Designing a nanobody against an HMA domain

How does a binder grip a surface that offers so little to hold? The site on this HMA domain-containing protein, from the Terrabacteria group, is largely helical. Much of it consists of glycine, alanine and threonine, whose small side chains lie among charged ones that are costly to take out of water without a partner.

The target sequence: MMTKTFSVPKIHCDGCERTIHGAVSKLPGVSKVEASAATKKVLVEFNPASLDEAKIRDALTAAGYPAA

The starting binder, a 120-residue nanobody: QVQLQESGGGLVQPGGSLRLSCTASESISRIFWMGWYRQISGKERELVARIIPAIDLTDYSDSVKGRFTITRDNTKNTVYLQMNSLKRGDTAVYYCNADRFADYDLEDIWGQGTQVTVSS

Predicted structure:
């Protein structure tokens, strides 16, 4: 398992957190997602054999919350 | 309210092919995952194939990899499942599913289901 933290400047409320959590947690290989409006960070724990960082960034972009 | 219109099921011989389609009643640019789950009689509903139409990212169950292909046509708000080399074990009701973005949430939307039967 790998853990990566993404800076997501558009997170501004708990609704944003729920949307990001819902979208990212449905990616194959994700075991943990923490999205925080307070820190503007999204922490993702995932299996690097099933999912890479680029796909996580693509999914955040598709959800409307691109990572810096 | 978003609705999913399914078509394309039926009866086919082992080794045969079918193509399922699923059309959303609004632009699929607001849909995150879209695809198919199936329910084999007596079992829980399971993922078959899904796609994020905006970025063309696909995910297949191991049981269908290499035999089924999911594609999208964003101009028609439609995804397609091409099912090749069908086996009797593929017999199930196939449900189109979409995760639609709503205000600060994702809505889980299901179609009515399409019977696929693989029998000689």
């Amino acid at each position: 398992m790998m853990t990566k933290t993404f800076s997501v400047p558009k997170i501004h409320c708990d609704g944003c957190e729920r949307t990001i959590h819902g979208a990212v947690s449905k990616l194959p290989g994700v075991s943990k997602v923490e999205a925080s409006a307070a820190t503007k960070k999204v922490l993702v724990e995932f299996n690097p054999a099933s999912l890479d960082e680029a796909k996580i960034r693509d999914a955040l972009t598709a959800a409307g919350y691109p990572a810096a | 309210q978003v609705q999913l219109q399914e078509s394309g099921g039926g009866l086919v011989q082992p080794g045969g092919s079918l193509r399922l389609s699923c059309t959303a009643s609004e632009s699929i640019s607001r849909i995150f995952w879209m695809g198919w789950y199936r329910q084999i009689s007596g079992k829980e509903r399971e993922l078959v194939a899904r796609i994020i139409p905006a970025i063309d990212l696909t995910d297949y169950s191991d049981s269908v990899k290499g035999r089924f292909t999911i594609t999208r046509d964003n101009t028609k708000n439609t995804v397609y499942l091409q099912m090749n080399s069908l086996k009797r074990g593929d017999t199930a009701v196939y449900y189109c599913n979409a995760d639609r973005f709503a205000d600060y949430d994702l809505e889980d939307i299901w179609g009515q289901g399409t019977q696929v039967t693989v029998s000689s």

All structures and binding outcomes here were computed, not measured. Residues are numbered sequentially along each chain, without an antibody numbering scheme. A script chose the changes, and each mutant was built on and compared with the best design so far, the incumbent. The first incumbent was the starting nanobody, which could not be placed reliably on the target.

1. With p.Ile52Leu in CDR2 and p.Phe101Ile and p.Leu106Val in CDR3, the binder was predicted to bind less readily. All three kept the side chains hydrophobic, although the CDR3 pair reduced their bulk. Neither design docked convincingly, so contacts could not explain the decline. The incumbent stayed.

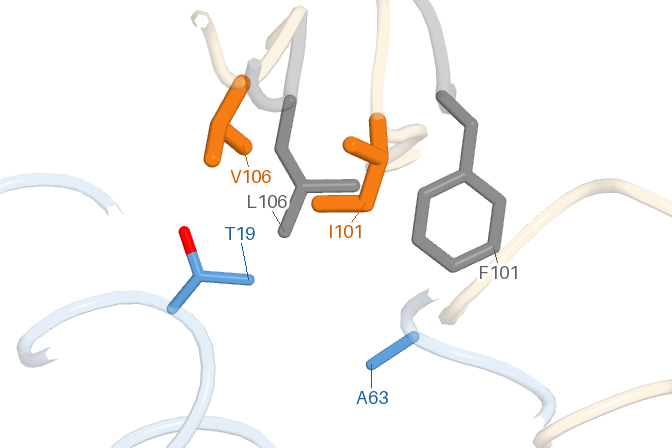
Close-up of p.Phe101Ile and p.Leu106Val near target Thr19 and Ala63, with the old binder laid onto the new pose, old side chains in gray, new ones in orange and target residues in blue. These views use one predicted model apiece and draw its polar contacts as dashes; the discussion ignores those that don't recur across predictions.

2. After p.Leu57Val in CDR2 and p.Tyr104Asp and p.Leu106Asp in CDR3, predicted binding was reduced. Trading a ring and a hydrophobic branch for carboxylates may have left CDR3 less to bury, but the placement was again too uncertain to tell. The mutant was dropped.

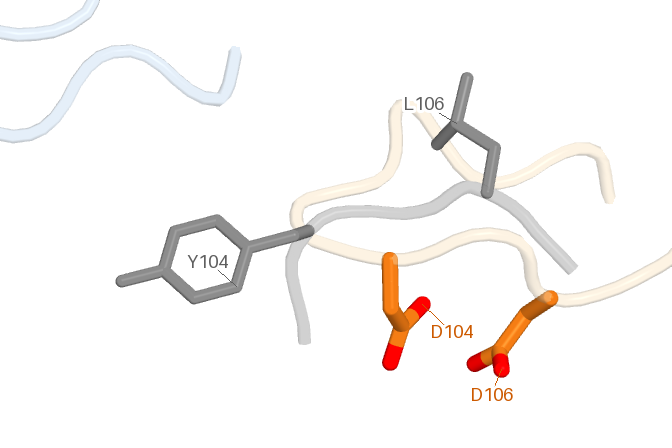
Close-up of p.Tyr104Asp and p.Leu106Asp, with the old binder laid onto the new pose and no target residue near enough to draw.

3. With p.Ala102Lys introduced in CDR3, the modelled affinity rose. The complex now had a credible arrangement, yet the lysine made no consistent contact with the target. It may have acted indirectly, on the shape or charge of an acidic loop. This mutant became the incumbent.

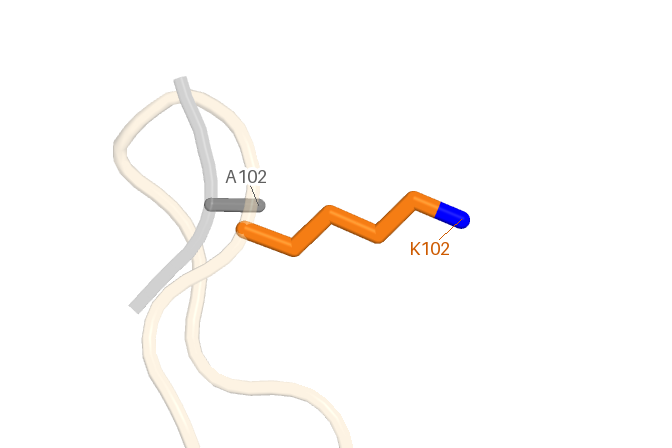
Close-up of p.Ala102Lys, with no target residue near enough to draw.

4. Introducing p.Ile55Tyr in CDR2 gave a steep decline in predicted binding. The isoleucine had rested against target Asp58 and Ala59, and with tyrosine the binder no longer settled into a dependable position. The long, rigid ring was perhaps too much for that spot on the helix. Ile55 was retained.

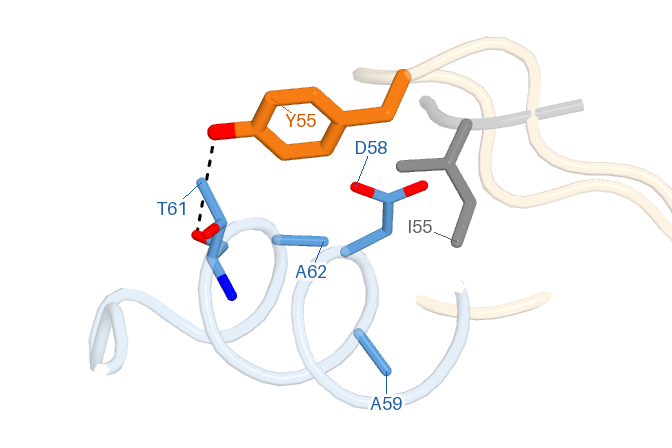
Close-up of p.Ile55Tyr with target Asp58, Ala59, Thr61 and Ala62.

5. The model estimated that p.Phe101Tyr in CDR3 greatly diminished binding. Phenylalanine had lain against target Thr19, Ala23 and Ala63, a patch rich in methyl groups. Adding just a hydroxyl left the docking uncertain, possibly because the patch offered it neither room nor a hydrogen-bond partner. Phe101 stayed.

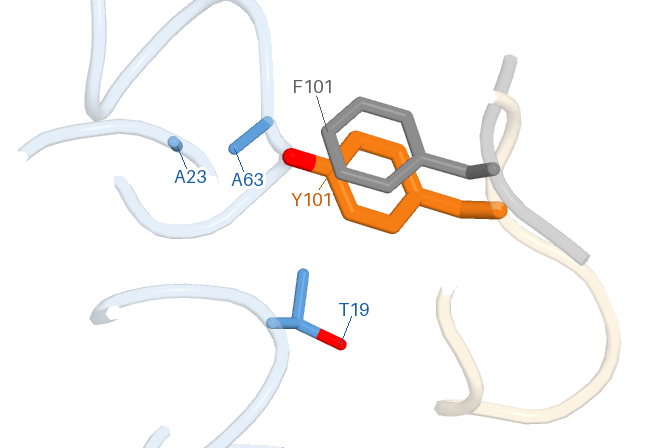
Close-up of p.Phe101Tyr with target Thr19, Ala23 and Ala63.

6. Carrying p.Leu57Val, p.Asp103Gly and p.Leu106Phe, the binder was expected to bind more readily. Phe106 kept the leucine's contacts with target Gly22 and Lys26 and added Ala23, plausibly because a flat ring lies well over small residues. Position 103 went from grazing target Arg18 to grazing Thr19, while position 57 still met Lys55. In the binder's CDR1, Phe32 reached target Lys26 and Trp33 hydrogen-bonded to that residue's backbone. The credit could not be assigned to one change, and all three went forward.

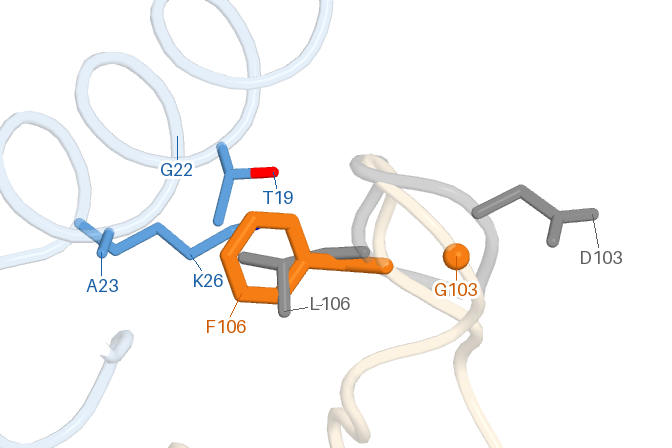
Close-up of p.Leu106Phe and p.Asp103Gly with target Thr19, Gly22, Ala23 and Lys26.

7. Following p.Val57Leu, which restored the original CDR2 residue, computed binding improved. Both side chains touched target Lys55, so the contacts alone did not account for the gain. Leucine's extra reach may have fitted the lysine's hydrocarbon stem better. This mutant took over, and it suggested that valine had been a passenger in mutant 6.

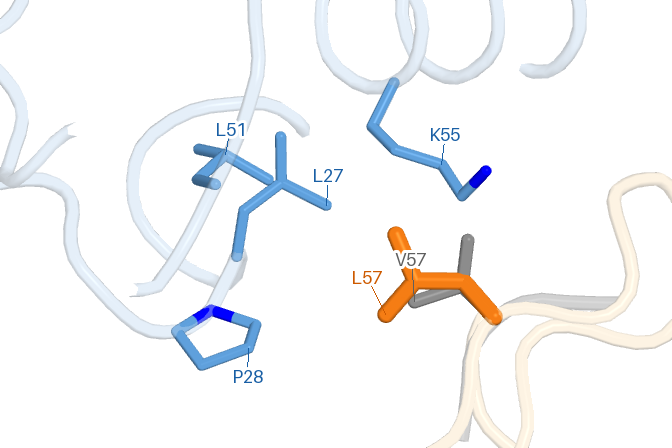
Close-up of p.Val57Leu with target Leu27, Pro28, Leu51 and Lys55.

8. With p.Arg50Tyr in CDR2 and p.Tyr104Phe in CDR3, predicted affinity rose. Arg50 had hydrogen-bonded to the backbone of target Lys26, whereas Tyr50 lay against Pro28, a common pairing of rings. Phe104 preserved the contacts with target Cys13, Gly15 and Cys16 and a hydrogen bond from its backbone to Thr19, adding another between the two backbones.

The binder's other contacts shifted too. Leu47 in the framework reached target Pro28, and Phe32 and Ile55 reached Ala62. Meanwhile Phe32 left target Lys26, and Trp33 lost both its hydrogen bond there and its contact with Pro28. Both changes entered the incumbent.

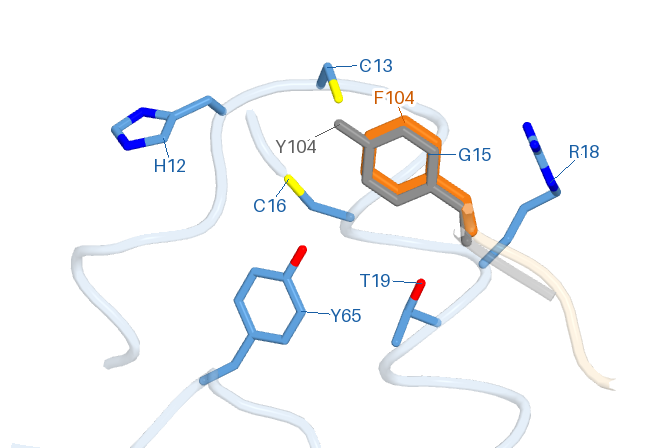
Close-up of p.Tyr104Phe with target His12, Cys13, Gly15, Cys16, Arg18, Thr19 and Tyr65.

9. Making p.Leu57Trp produced a large drop in modelled binding. Tryptophan still touched target Lys55, but the binder's Asp59 no longer nestled against that lysine, and its Phe106 lost contact with target Thr19. The bulky indole may have nudged the whole binder out of register. Leucine, sized between valine and tryptophan, remained.

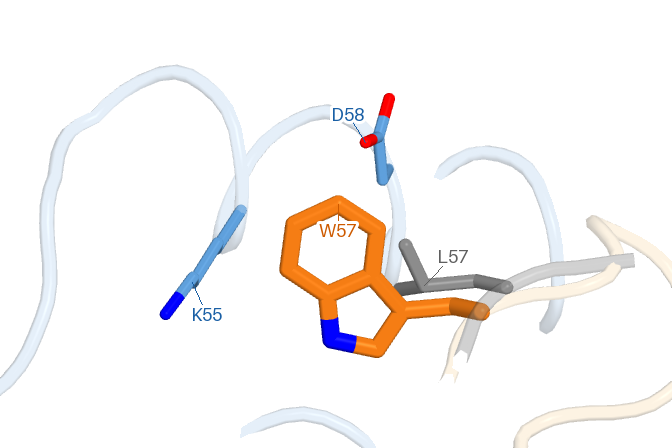
Close-up of p.Leu57Trp with target Lys55 and Asp58.

10. In the calculations, p.Phe104Leu diminished binding. Leucine kept the contact with target Gly15 and one hydrogen bond to Thr19, but lost both cysteines and the bond between backbones. Hydrophobicity alone seemed insufficient where a broad ring had spanned the patch. Phe104 was kept.

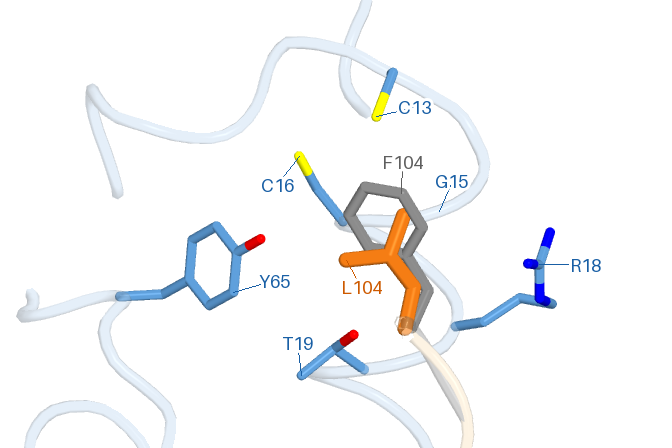
Close-up of p.Phe104Leu with target Cys13, Gly15, Cys16, Arg18, Thr19 and Tyr65.

11. Given p.Phe104Tyr, the binder was predicted to bind about as before. Tyrosine reproduced all of phenylalanine's contacts, so a hydroxyl appeared tolerable here, unlike at position 101. Because this undid one change from mutant 8 at no evident cost, it pointed to Tyr50 as the likely source of that gain. The incumbent held.

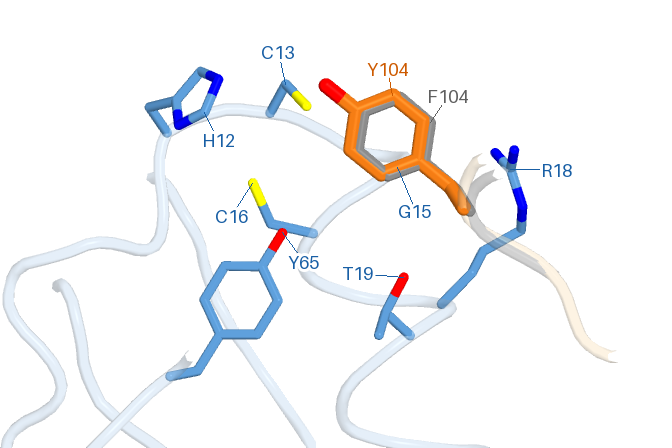
Close-up of p.Phe104Tyr with target His12, Cys13, Gly15, Cys16, Arg18, Thr19 and Tyr65.

12. After p.Phe101Val, computed binding was reduced. In the incumbent the ring bridged target Thr19 and Ala63, while valine made no lasting contact, presumably being too short. Together with the tyrosine result, this suggested a position that needed both reach and a nonpolar tip. The change was discarded.

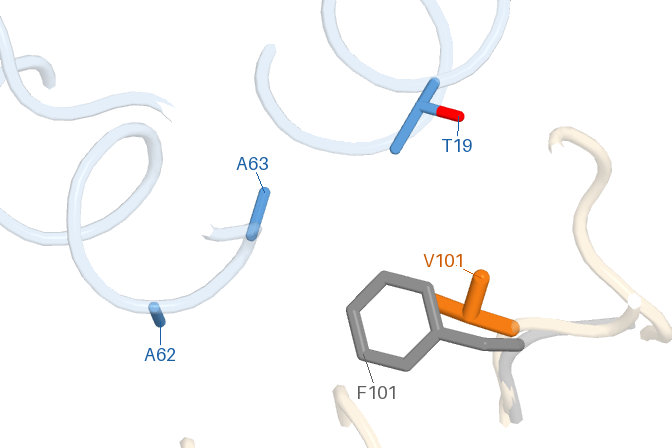
Close-up of p.Phe101Val with target Thr19, Ala62 and Ala63.

13. With p.Phe32Asn, p.Tyr50Glu and p.Phe101Leu introduced, predicted affinity fell sharply. Phe32 had covered target Ala23, Ala62 and Ala63, Tyr50 had met Pro28, and Phe101 had touched Thr19 and Ala63. Without these rings, no trustworthy complex emerged. Polar groups facing nonpolar patches were a plausible cause, though no single change could be blamed. None was kept.

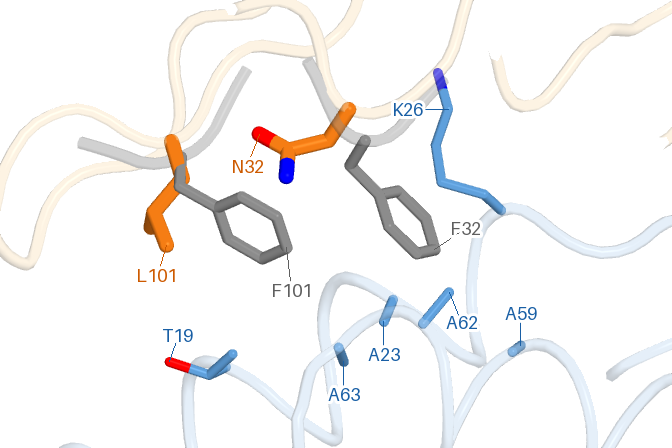
Close-up of p.Phe32Asn and p.Phe101Leu, laid onto the earlier design's pose, with target Thr19, Ala23, Lys26, Ala59, Ala62 and Ala63.

14. Combining p.Phe101Leu and p.Asp105Lys in CDR3 brought a marked decline in expected binding. Leu101 still reached target Thr19 but not Ala63. Asp105 had formed a salt bridge with target Arg18, whereas the like-charged lysine only skimmed Arg18 and Thr19. The binder's Phe104 also lost its hydrogen bond to the Thr19 backbone. Lost packing and reversed charge could each have contributed, and the incumbent stood.

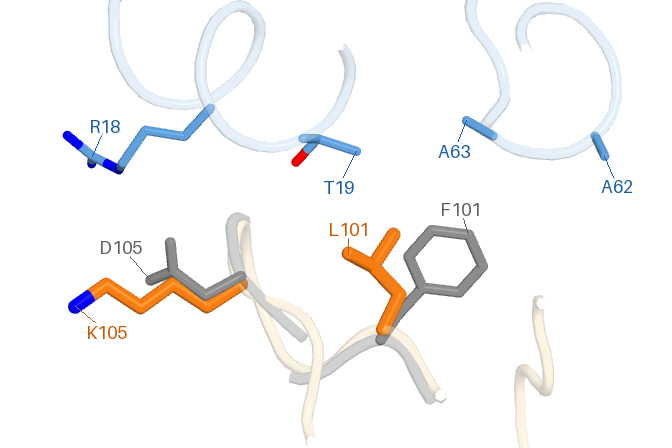
Close-up of p.Phe101Leu and p.Asp105Lys with target Arg18, Thr19, Ala62 and Ala63.

15. The model estimated that p.Ile52Tyr in CDR2 left binding roughly unchanged. Isoleucine had only brushed target Ala62, while tyrosine settled against Asp58, Ala59 and Ala62, and the binder's Tyr37 gained a hydrogen bond to target Lys26. However, binder Ile55 lost target Asp58, binder Leu57 lost target Lys55, and binder Lys65 came near that same positive charge. Gains and losses apparently cancelled, and Ile52 stayed.

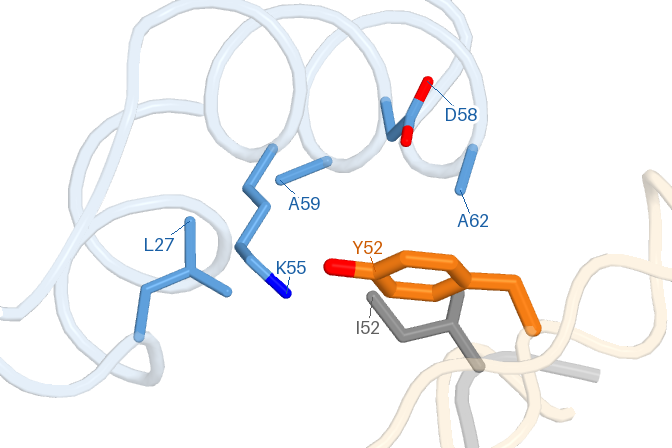
Close-up of p.Ile52Tyr with target Leu27, Lys55, Asp58, Ala59 and Ala62.

16. Bearing p.Phe32Tyr, p.Phe101Gln and p.Asp108Tyr, the binder was predicted to bind far less readily. Both phenylalanines had faced the target's alanines, while Asp108 in CDR3 had been in only glancing contact with target Lys26. The mutant could not be positioned with any certainty. Bringing a hydroxyl and an amide to the alanine patch may have been costly, but the changes were not separated, and all were rejected.

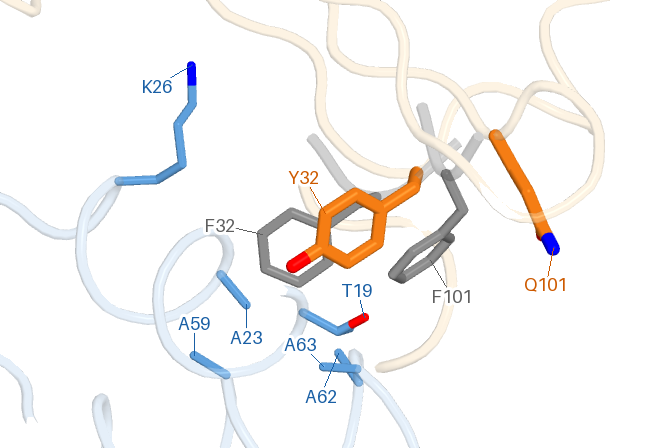
Close-up of p.Phe32Tyr and p.Phe101Gln, laid onto the earlier design's pose, with target Thr19, Ala23, Lys26, Ala59, Ala62 and Ala63.

The best design overall was mutant 8, which carried p.Arg50Tyr, p.Ala102Lys, p.Asp103Gly, p.Tyr104Phe and p.Leu106Phe. It had a confidently modelled interface and far better predicted binding than the start.

Its sequence: QVQLQESGGGLVQPGGSLRLSCTASESISRIFWMGWYRQISGKERELVAYIIPAIDLTDYSDSVKGRFTITRDNTKNTVYLQMNSLKRGDTAVYYCNADRFKGFDFEDIWGQGTQVTVSS

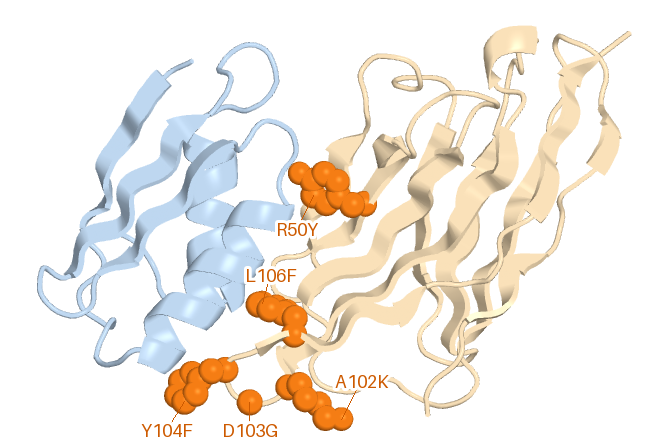
The whole final complex, with the target in pale blue, the binder in pale orange and side chains that differ from the start as orange spheres.

For this target, the predictions favored aromatic rings over the small residues. Binder Phe32, Phe101 and Phe106 together covered target Thr19, Gly22, Ala23, Ala62 and Ala63. Position 104 took phenylalanine or tyrosine over the target's cysteines, with its backbone bonded to Thr19. Binder Tyr50 and Leu47 met target Pro28, and Trp33 lay along Lys26 and Leu27. Medium-sized aliphatic residues suited binder positions 55 and 57, and Lys102 helped without a steady contact.

Around this core, the modelled interface paired binder Asp59, Asp99 and Asp105 with target Lys55, Lys26 and Arg18, respectively, and binder Asn97 also hydrogen-bonded to Lys26. The predictions argued against large rings at binder positions 55 and 57, shrinking or hydroxylating Phe101, and losing the ring at 104. Less directly, since those changes came in combinations, they also disfavored polar groups over the target's alanines and a positive charge facing its Arg18.